Engineer: The target is a fibronectin type-III domain-containing protein from Xiphophorus maculatus.

Target sequence: GVKQVVTNLSVFNVTTSSLFVYWTKPKGNSSFYRVHWKGGRINDQINVSETSLTISNLTAGEQYTITVSAVAADKLTEGKSETVVIYTSK

Starting nanobody, numbered sequentially along the chain: QVQLQESGGGLVQPGGSLRLSCAASGSDVEDYVAGWYRQAPGKQREPVAISVSEDVLRYAEPVKGRFTISRDNAQNKVYLQMNSLKPEDTAVYYCWLRSHETGAESWGQGTQVTVSS

Predicted starting complex, target first:
């Protein structure tokens, strides 16, 4: 079947220590989304069922690479990730 | 292809309130991320508030606690209640929708809000 691809990954309300990301769910059924963020010494991920997440406890003035991918209902098929690069506020 | 029309802008004194309304046609607002953006003269358009769903609302820091975004799915409208208005809130305010299914965006034509004594 068609690979499930997260689209329109967007960032809102960037502060010195946090940011809000949201995206468009792909067509088809997804079990969850995998959100990964990396910047400085931080390299974390979480699985969420919603299409948004507040990422907290970030370092100020640091570049973060944030990726989101959908994991299909079979929990084995992971779609292509969508990436955004953002700096937290100073 | 959703069409958007804002209303409710105007001239108001500092400390006053306005309620902006965005009427949508052609599609149901329930199927969209909804939001309000603003653009002051000489500045870039900036986000003010978004509603990813009825329960997931986010606000830009300068308006948090003063502005409230909401929806009326039955009337197919999106609102922005603006309280405790300040001169720095003066801008053209735009209604914005992004389809949950496709990511397609639609913008209204904007409504002027002027906060001045």
């Amino acid at each position: 079947g068609v690979k499930q691809v997260v689209t329109n990954l967007s960032v809102f309300n960037v502060t010195t220590s946090s940011l809000f990301v949201y995206w468009t769910k792909p067509k088809g059924n997804s079990s969850f989304y995998r959100v990964h963020w990396k910047g400085g010494r931080i390299n974390d991920q979480i699985n969420v069922s919603e299409t948004s997440l507040t990422i907290s406890n970030l370092t100020a003035g640091e570049q973060y690479t944030i990726t989101v991918s959908a994991v299909a209902a079979d929990k084995l098929t992971e779609g292509k990730s969508e990436t955004v690069v953002i700096y937290t506020s100073k | 292809q959703v069409q958007l029309q804002e209303s409710g802008g105007g001239l108001v004194q500092p400390g006053g309130s306005l309620r902006l309304s965005c009427a949508a046609s052609g599609s149901d607002v329930e199927d969209y991320v909804a939001g309000w953006y603003r653009q002051a003269p000489g500045k870039q358009r900036e986000p003010v508030a978004i509603s990813v769903s009825e329960d997931v609302l986010r606000y830009a820091e300068p308006v948090k606690g003063r502005f409230t975004i909401s929806r009326d799915n039955a009337q197919n409208k999106v609102y922005l209640q603006m309280n405790s208005l300040k001169p720095e809130d003066t801008a053209v305010y735009y209604c914005w929708l992004r389809s949950h299914e496709t990511g397609a965006e639609s913008w209204g034509q904007g409504t002027q809000v002027t906060v001045s004594s």

Analyst: Every structure and binding outcome here is a computed prediction, with nothing measured.

Engineer: The first step is V52I with H100E. Is predicted binding stronger or weaker?

Analyst: Weaker. In the starting binder, Val52 in CDR2 rests against target Phe20 and Tyr22, while His100 in CDR3 only grazes target Thr24 and Lys25. The variant cannot be placed reliably, so its contacts offer no explanation. The start remains our baseline, the best design so far.

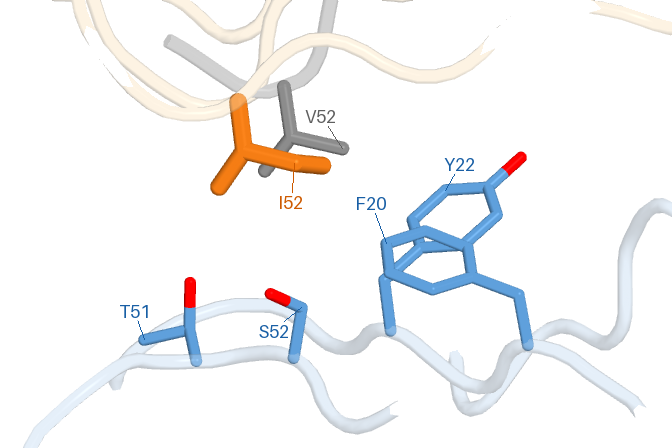
V52I near target Phe20 and Tyr22, with the old side chain gray, the new one orange and target residues blue. In every panel, a dashed line is a polar contact in that particular model; only those that persist from model to model count as bonds in the text.

Engineer: Are V52I, V56K and H100E together an upgrade over the baseline?

Analyst: No, a predicted downgrade. The extra mutation puts a charge on CDR2 where Val56 leans on target Phe20. The binding geometry is uncertain, and since the other two already fare poorly together, lysine cannot be singled out.

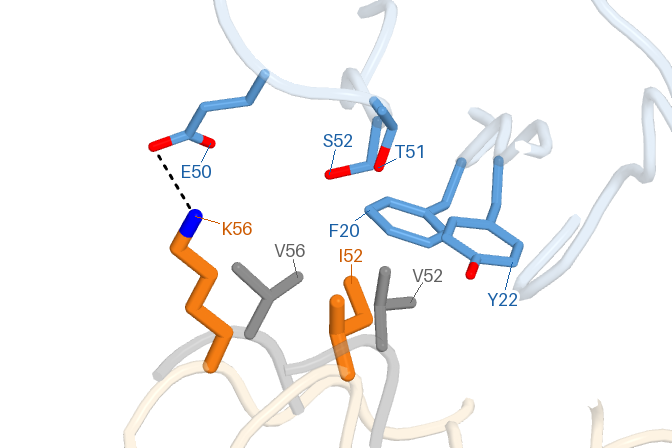
V52I and V56K with target Phe20, Tyr22 and Glu50.

Engineer: What do R58I and T102L do to the interaction?

Analyst: They are predicted to loosen it. Binder Arg58 in CDR2 lies against target Phe12 and Phe20 and hydrogen-bonds to Thr54; binder Thr102 in CDR3 just brushes target Asn8. Isoleucine's side chain cannot make that bond, which may matter, but no dependable pose emerges.

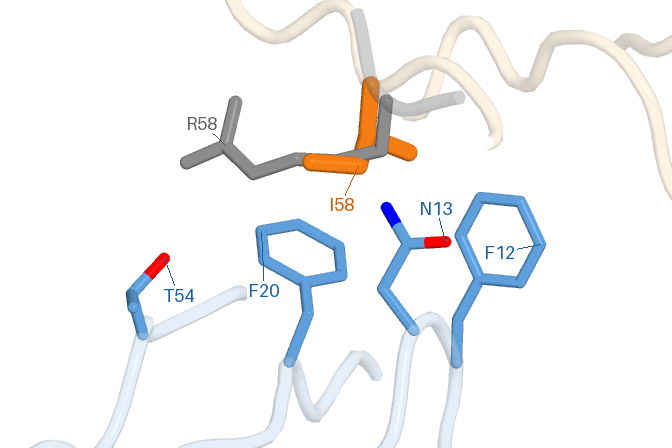
R58I among target Phe12, Asn13, Phe20 and Thr54.

Engineer: Pick the word for binding with E101Q and G103K: stronger or weaker?

Analyst: Weaker, by prediction. Both sit in CDR3 at the interface's edge, Glu101 skimming target Thr24 and Lys27, and Gly103 skimming target Asn8 and Thr24. A more positive loop may be unwelcome near that lysine, or may miss glycine's flexibility, though the variant's placement is unresolved.

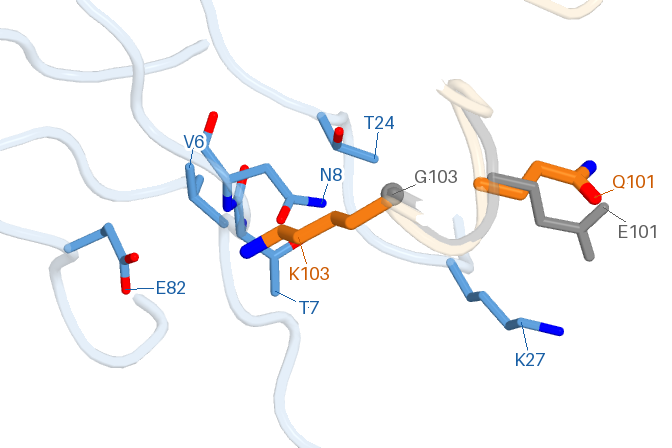
G103K and E101Q laid onto the earlier pose, near target Asn8, Thr24 and Lys27.

Engineer: Do V52I, V56K and E101R upgrade the baseline's binding?

Analyst: No, they are a computed downgrade. They alter both CDR2 valines touching target Phe20 and reverse a CDR3 charge near target Lys27. Repulsion is plausible, but there is no trustworthy pose to check it against.

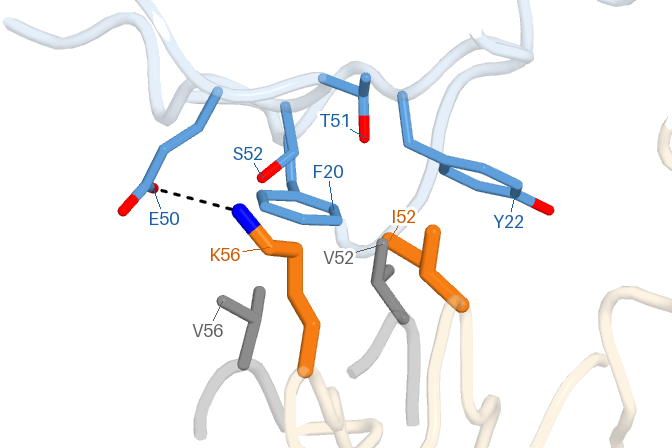
V52I and V56K beside target Phe20 and Tyr22.

Engineer: Say what S99D and H100G do to the interaction.

Analyst: Nothing notable; it is predicted to hold, and the baseline stays. Light CDR3 contacts become backbone hydrogen bonds, from Asp99 to target Asn8 and from Gly100 to target Asn8 and Thr24. Meanwhile binder Arg58 and Arg98 lose their respective bonds to target Thr54 and Asn8, so gains and losses may cancel.

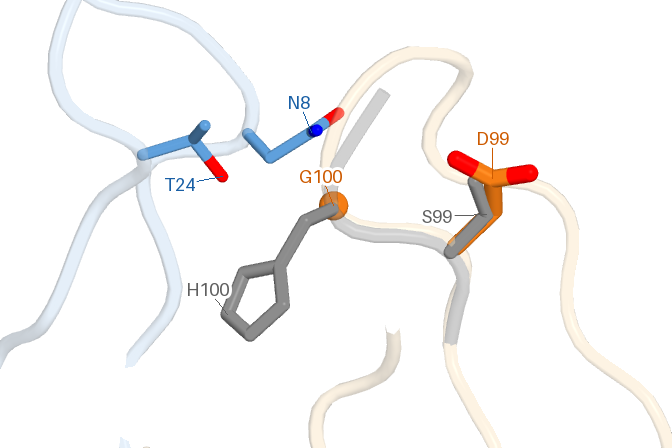
H100G and S99D near target Asn8 and Thr24, with the old binder laid onto the new pose.

Engineer: With R58L and S99V, is binding stronger or weaker?

Analyst: Predicted weaker. Binder Ser99 hardly meets target Thr24, whereas Arg58 offers both packing and a polar tip. Leucine could suit target Phe12 and Phe20, but its side chain cannot bond to Thr54. Without a settled pose, the cause stays open.

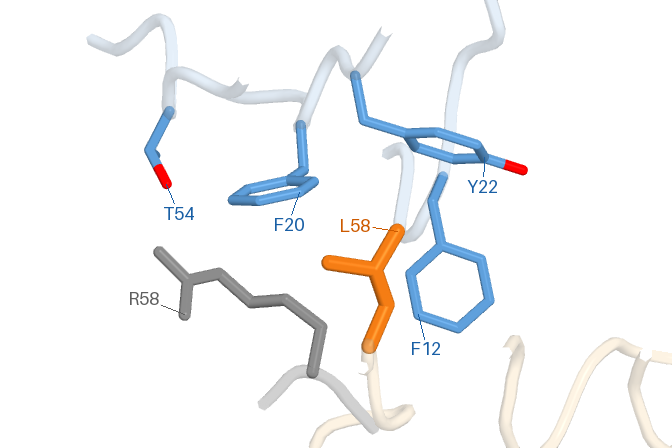
R58L with target Phe12, Phe20, Tyr22 and Thr54.

Engineer: Is R58K with Y59F an upgrade?

Analyst: No, modelled binding is downgraded. In CDR2, Tyr59 has a backbone hydrogen bond to target Asn13, which phenylalanine could in principle keep. Lysine retains Arg58's charge but lacks its flat guanidinium group, which may suit the target's aromatic rings. That is inference, as the new contacts are uncertain.

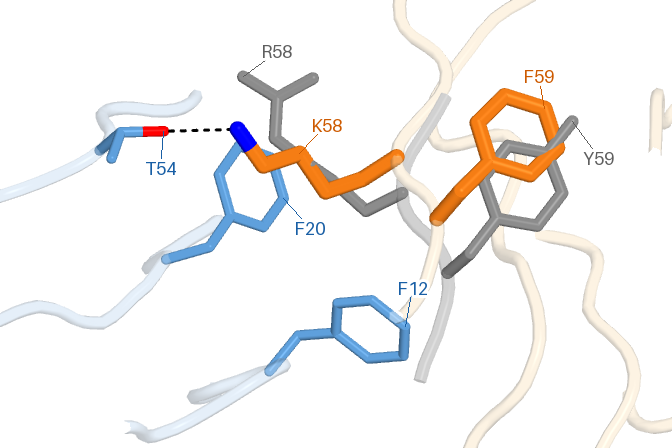
R58K and Y59F near target Phe12, Phe20 and Thr54.

Engineer: How do V29I and R98F affect the interaction?

Analyst: They loosen it in the prediction. Val29 in CDR1 has no lasting target contact, but Arg98 in CDR3 hydrogen-bonds to target Ser10 and the Asn8 backbone. A phenyl ring cannot replace those bonds, a possible cost, and the variant finds no convincing placement.

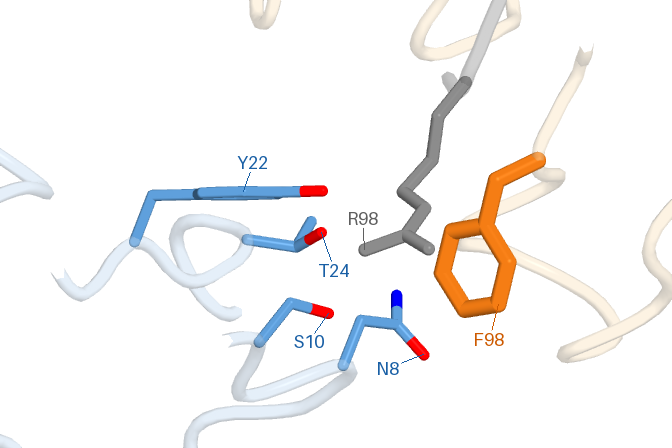
R98F among target Asn8, Ser10, Tyr22 and Thr24.

Engineer: Stronger or weaker for I50V, R98T and H100Y?

Analyst: Expected binding is weaker. Ile50 in CDR2 nestles against target Phe12, Phe20 and Tyr22, and valine may fill that space less well. In CDR3, threonine lacks Arg98's reach, and tyrosine enlarges the lightly touching His100. The pose is unclear and the effects inseparable.

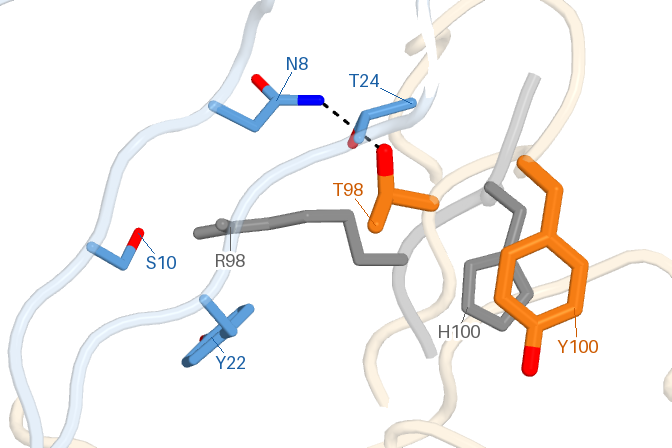
R98T and H100Y with target Asn8, Ser10, Tyr22 and Thr24.

Engineer: Is V52I with Y59I an upgrade over the baseline?

Analyst: No, a predicted sideways move, so we keep the start. Binder Ile52 meets target Phe20 and Tyr22 as valine does. Binder Ile59 keeps the backbone bond to target Asn13, which apparently needs no aromatic ring, and binder Glu61 gains one to the same residue.

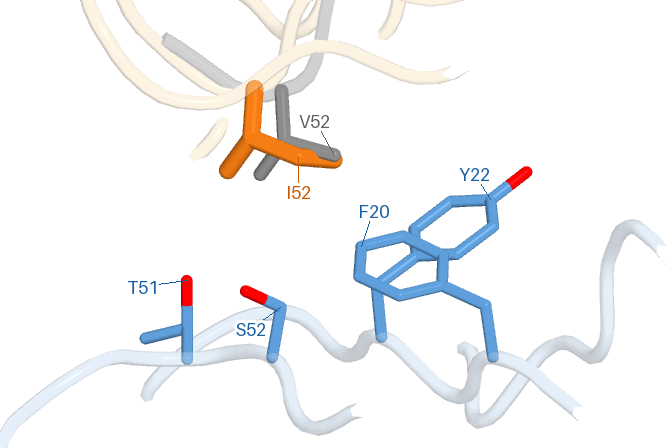
V52I beside target Phe20, Tyr22, Thr51 and Ser52.

Engineer: Say what R98V and H100E do to the interaction.

Analyst: They are predicted to tighten it greatly, and this becomes the baseline. The pose shifts. Binder Val98 gives up arginine's bonds and only grazes target Tyr22 and Thr24, while Glu100 hydrogen-bonds to target Tyr22 and Thr51, whose hydroxyls suit a carboxylate. Framework Tyr37 now bonds to target Asn8 and Ser10, arginine's former partners. Binder Val56 leaves target Phe20, and binder Arg58 loses its bond to target Thr54.

Earlier combinations with H100E, or with other replacements for Arg98, fare worse, so these two may cooperate. Neither is tested alone.

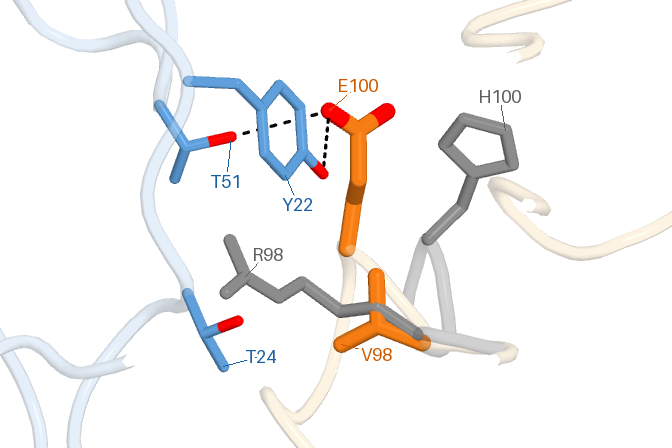
R98V and H100E near target Tyr22, Thr24 and Thr51, with the old binder laid onto the new pose.

Engineer: From there, do L57R and W96I make binding stronger or weaker?

Analyst: Neither; it is predicted about equal, and neither mutation is kept. CDR2 position 57 brushes target Asn13 either way. In CDR3, Trp96 presses on target Asn8 and Tyr22, whereas isoleucine scarcely reaches Asn8. Target Tyr22 also loses binder Val52's packing and Glu100's bond, perhaps offset by binder Glu105 engaging target Thr7 and Thr24.

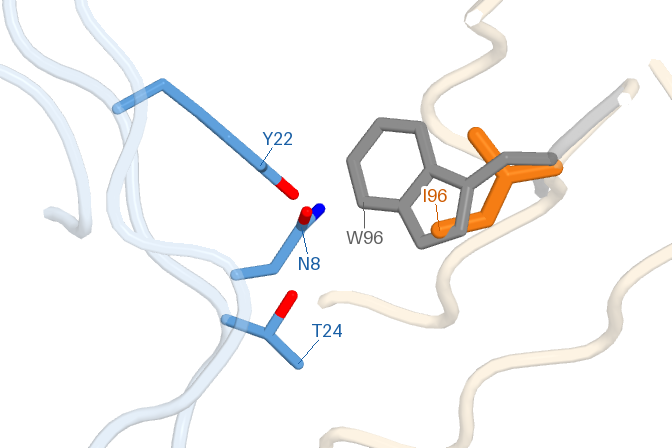
W96I with target Asn8, Tyr22 and Thr24.

Engineer: Are V52I and V56K an upgrade on this baseline?

Analyst: Yes, a predicted upgrade, and both carry forward. Binder Ile52 keeps valine's contacts with target Phe20 and Tyr22, perhaps fitting more snugly. Position 56 has no stable contact before or after, and binder Glu105 gains a bond to target Thr7. The same pair appears in two earlier losing combinations, so context seems to matter.

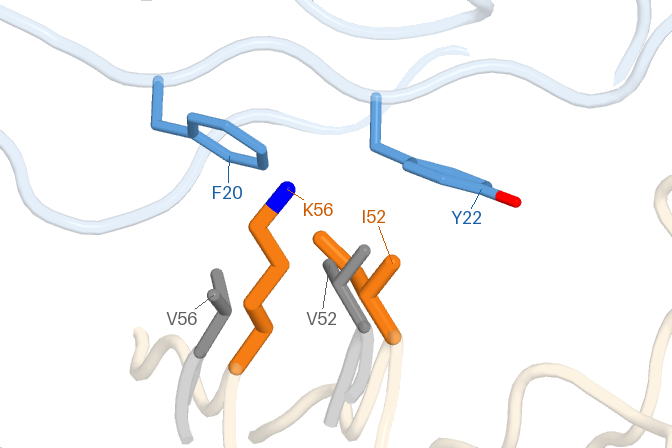
V52I and V56K with target Phe20 and Tyr22.

Engineer: What does W96L alone do to the interaction?

Analyst: It tightens the modelled interaction and joins the baseline. Leucine trades tryptophan's packing against target Asn8 and Tyr22 for a faint touch on Asn8, and binder Trp107 also stops packing there. These lost contacts do not explain the gain.

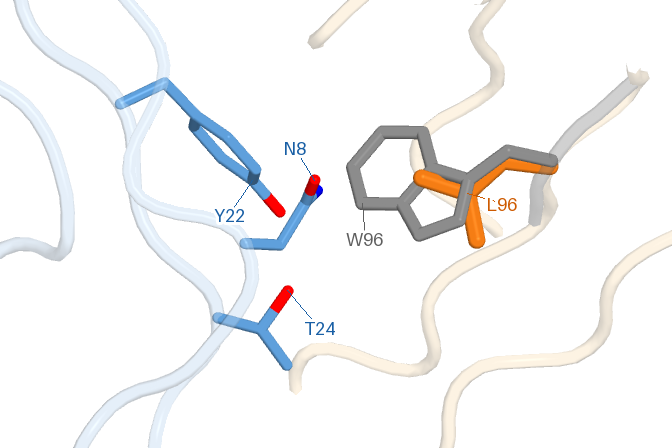
W96L near target Asn8, Tyr22 and Thr24.

Engineer: Pick the word for K56D, S99D and A104D: stronger or weaker?

Analyst: Stronger in the prediction, so all three are kept. In CDR3, Ala104 has no steady partner, but Asp104 forms a salt bridge with target Lys27. Binder Glu100 also gains packing against target Tyr22, while positions 56 and 99 still lack lasting contacts. The charge pair is a likely contributor, though it is not isolated.

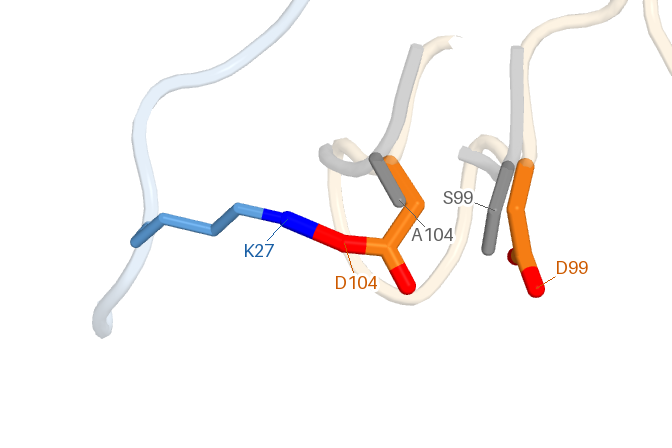
A104D and S99D with target Lys27.

Engineer: Are I50R, L96Q and E100K an upgrade?

Analyst: No, a large predicted downgrade. Arginine puts a charge where binder Ile50 meets target Phe12 and Tyr22. Lysine cannot accept the hydrogen bonds that binder Glu100 makes with target Tyr22 and Thr51, and glutamine makes Leu96's light contact with target Asn8 polar. Any of these could contribute, and no reliable pose remains.

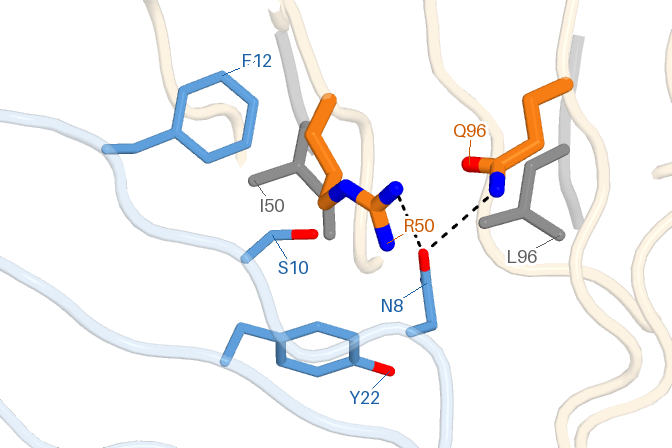
I50R and L96Q among target Asn8, Ser10, Phe12 and Tyr22.

Engineer: Say what Y59F does to the interaction.

Analyst: Nothing notable; the computed interaction holds, and the baseline keeps tyrosine. Binder Phe59 makes the same backbone hydrogen bonds with target Asn13, including the one joining the two main chains, so the hydroxyl seems dispensable.

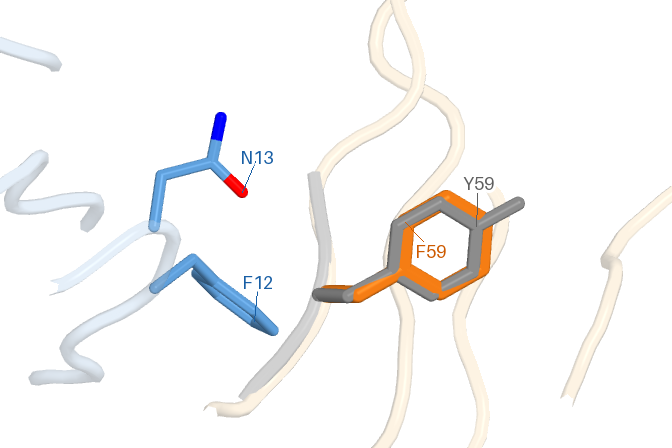
Y59F beside target Phe12 and Asn13.

Engineer: With Y59R, L96I and D104N, is binding stronger or weaker?

Analyst: Predicted weaker, so the baseline stands. Binder Arg59 preserves the backbone bonds to target Asn13, and Ile96 grazes target Asn8 as leucine does. Neutral Asn104 reduces the salt bridge with target Lys27 to a hydrogen bond, and binder Glu100 loses its packing on target Tyr22. That fits a role for the charge, although the other mutations may share the blame.

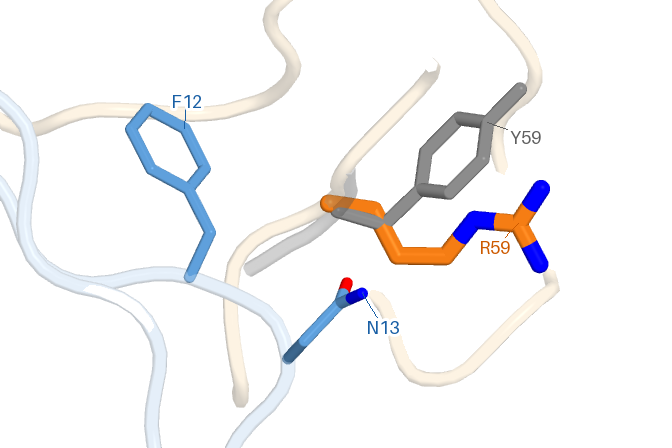
Y59R beside target Phe12 and Asn13.

Engineer: Which design is best overall?

Analyst: The one carrying V52I, V56D, W96L, R98V, S99D, H100E and A104D. Its predicted binding is far better than the start's, and its interface is modelled with confidence.

Final sequence: QVQLQESGGGLVQPGGSLRLSCAASGSDVEDYVAGWYRQAPGKQREPVAISISEDDLRYAEPVKGRFTISRDNAQNKVYLQMNSLKPEDTAVYYCLLVDEETGDESWGQGTQVTVSS

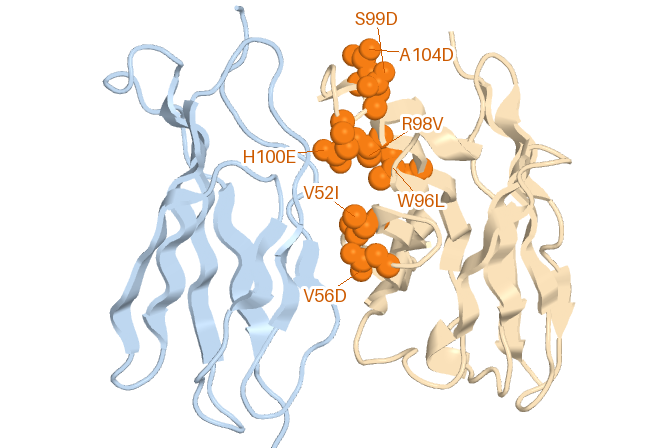
The whole final complex, target pale blue and binder pale orange, with side chains that differ from the start as orange spheres.

Engineer: What does this target want from a binder?

Analyst: The predictions favor covering the target's aromatic patch of Phe12, Phe20 and Tyr22 with the binder's nonpolar Val33, Pro47, Ile50 and Ile52, along with Arg58. Beside it, binder position 59 holds target Asn13 through backbone bonds and tolerates phenylalanine or, in the starting background, isoleucine.

Around that patch they favor polar partners: binder Tyr37 for target Asn8 and Ser10, and an acidic CDR3. There, Glu100 pairs with target Tyr22 and Thr51, Asp104 with target Lys27, and Glu105 with target Thr7 and Thr24, while Glu101 has a backbone bond to target Lys25. They also prefer leucine over tryptophan at binder position 96, and valine at 98 together with Glu100.

They argue against positive charge at binder positions 50, 100, 101 and 103, against replacing Arg58, and against neutralizing Asp104, though each of those cautions comes from mutations made in combination.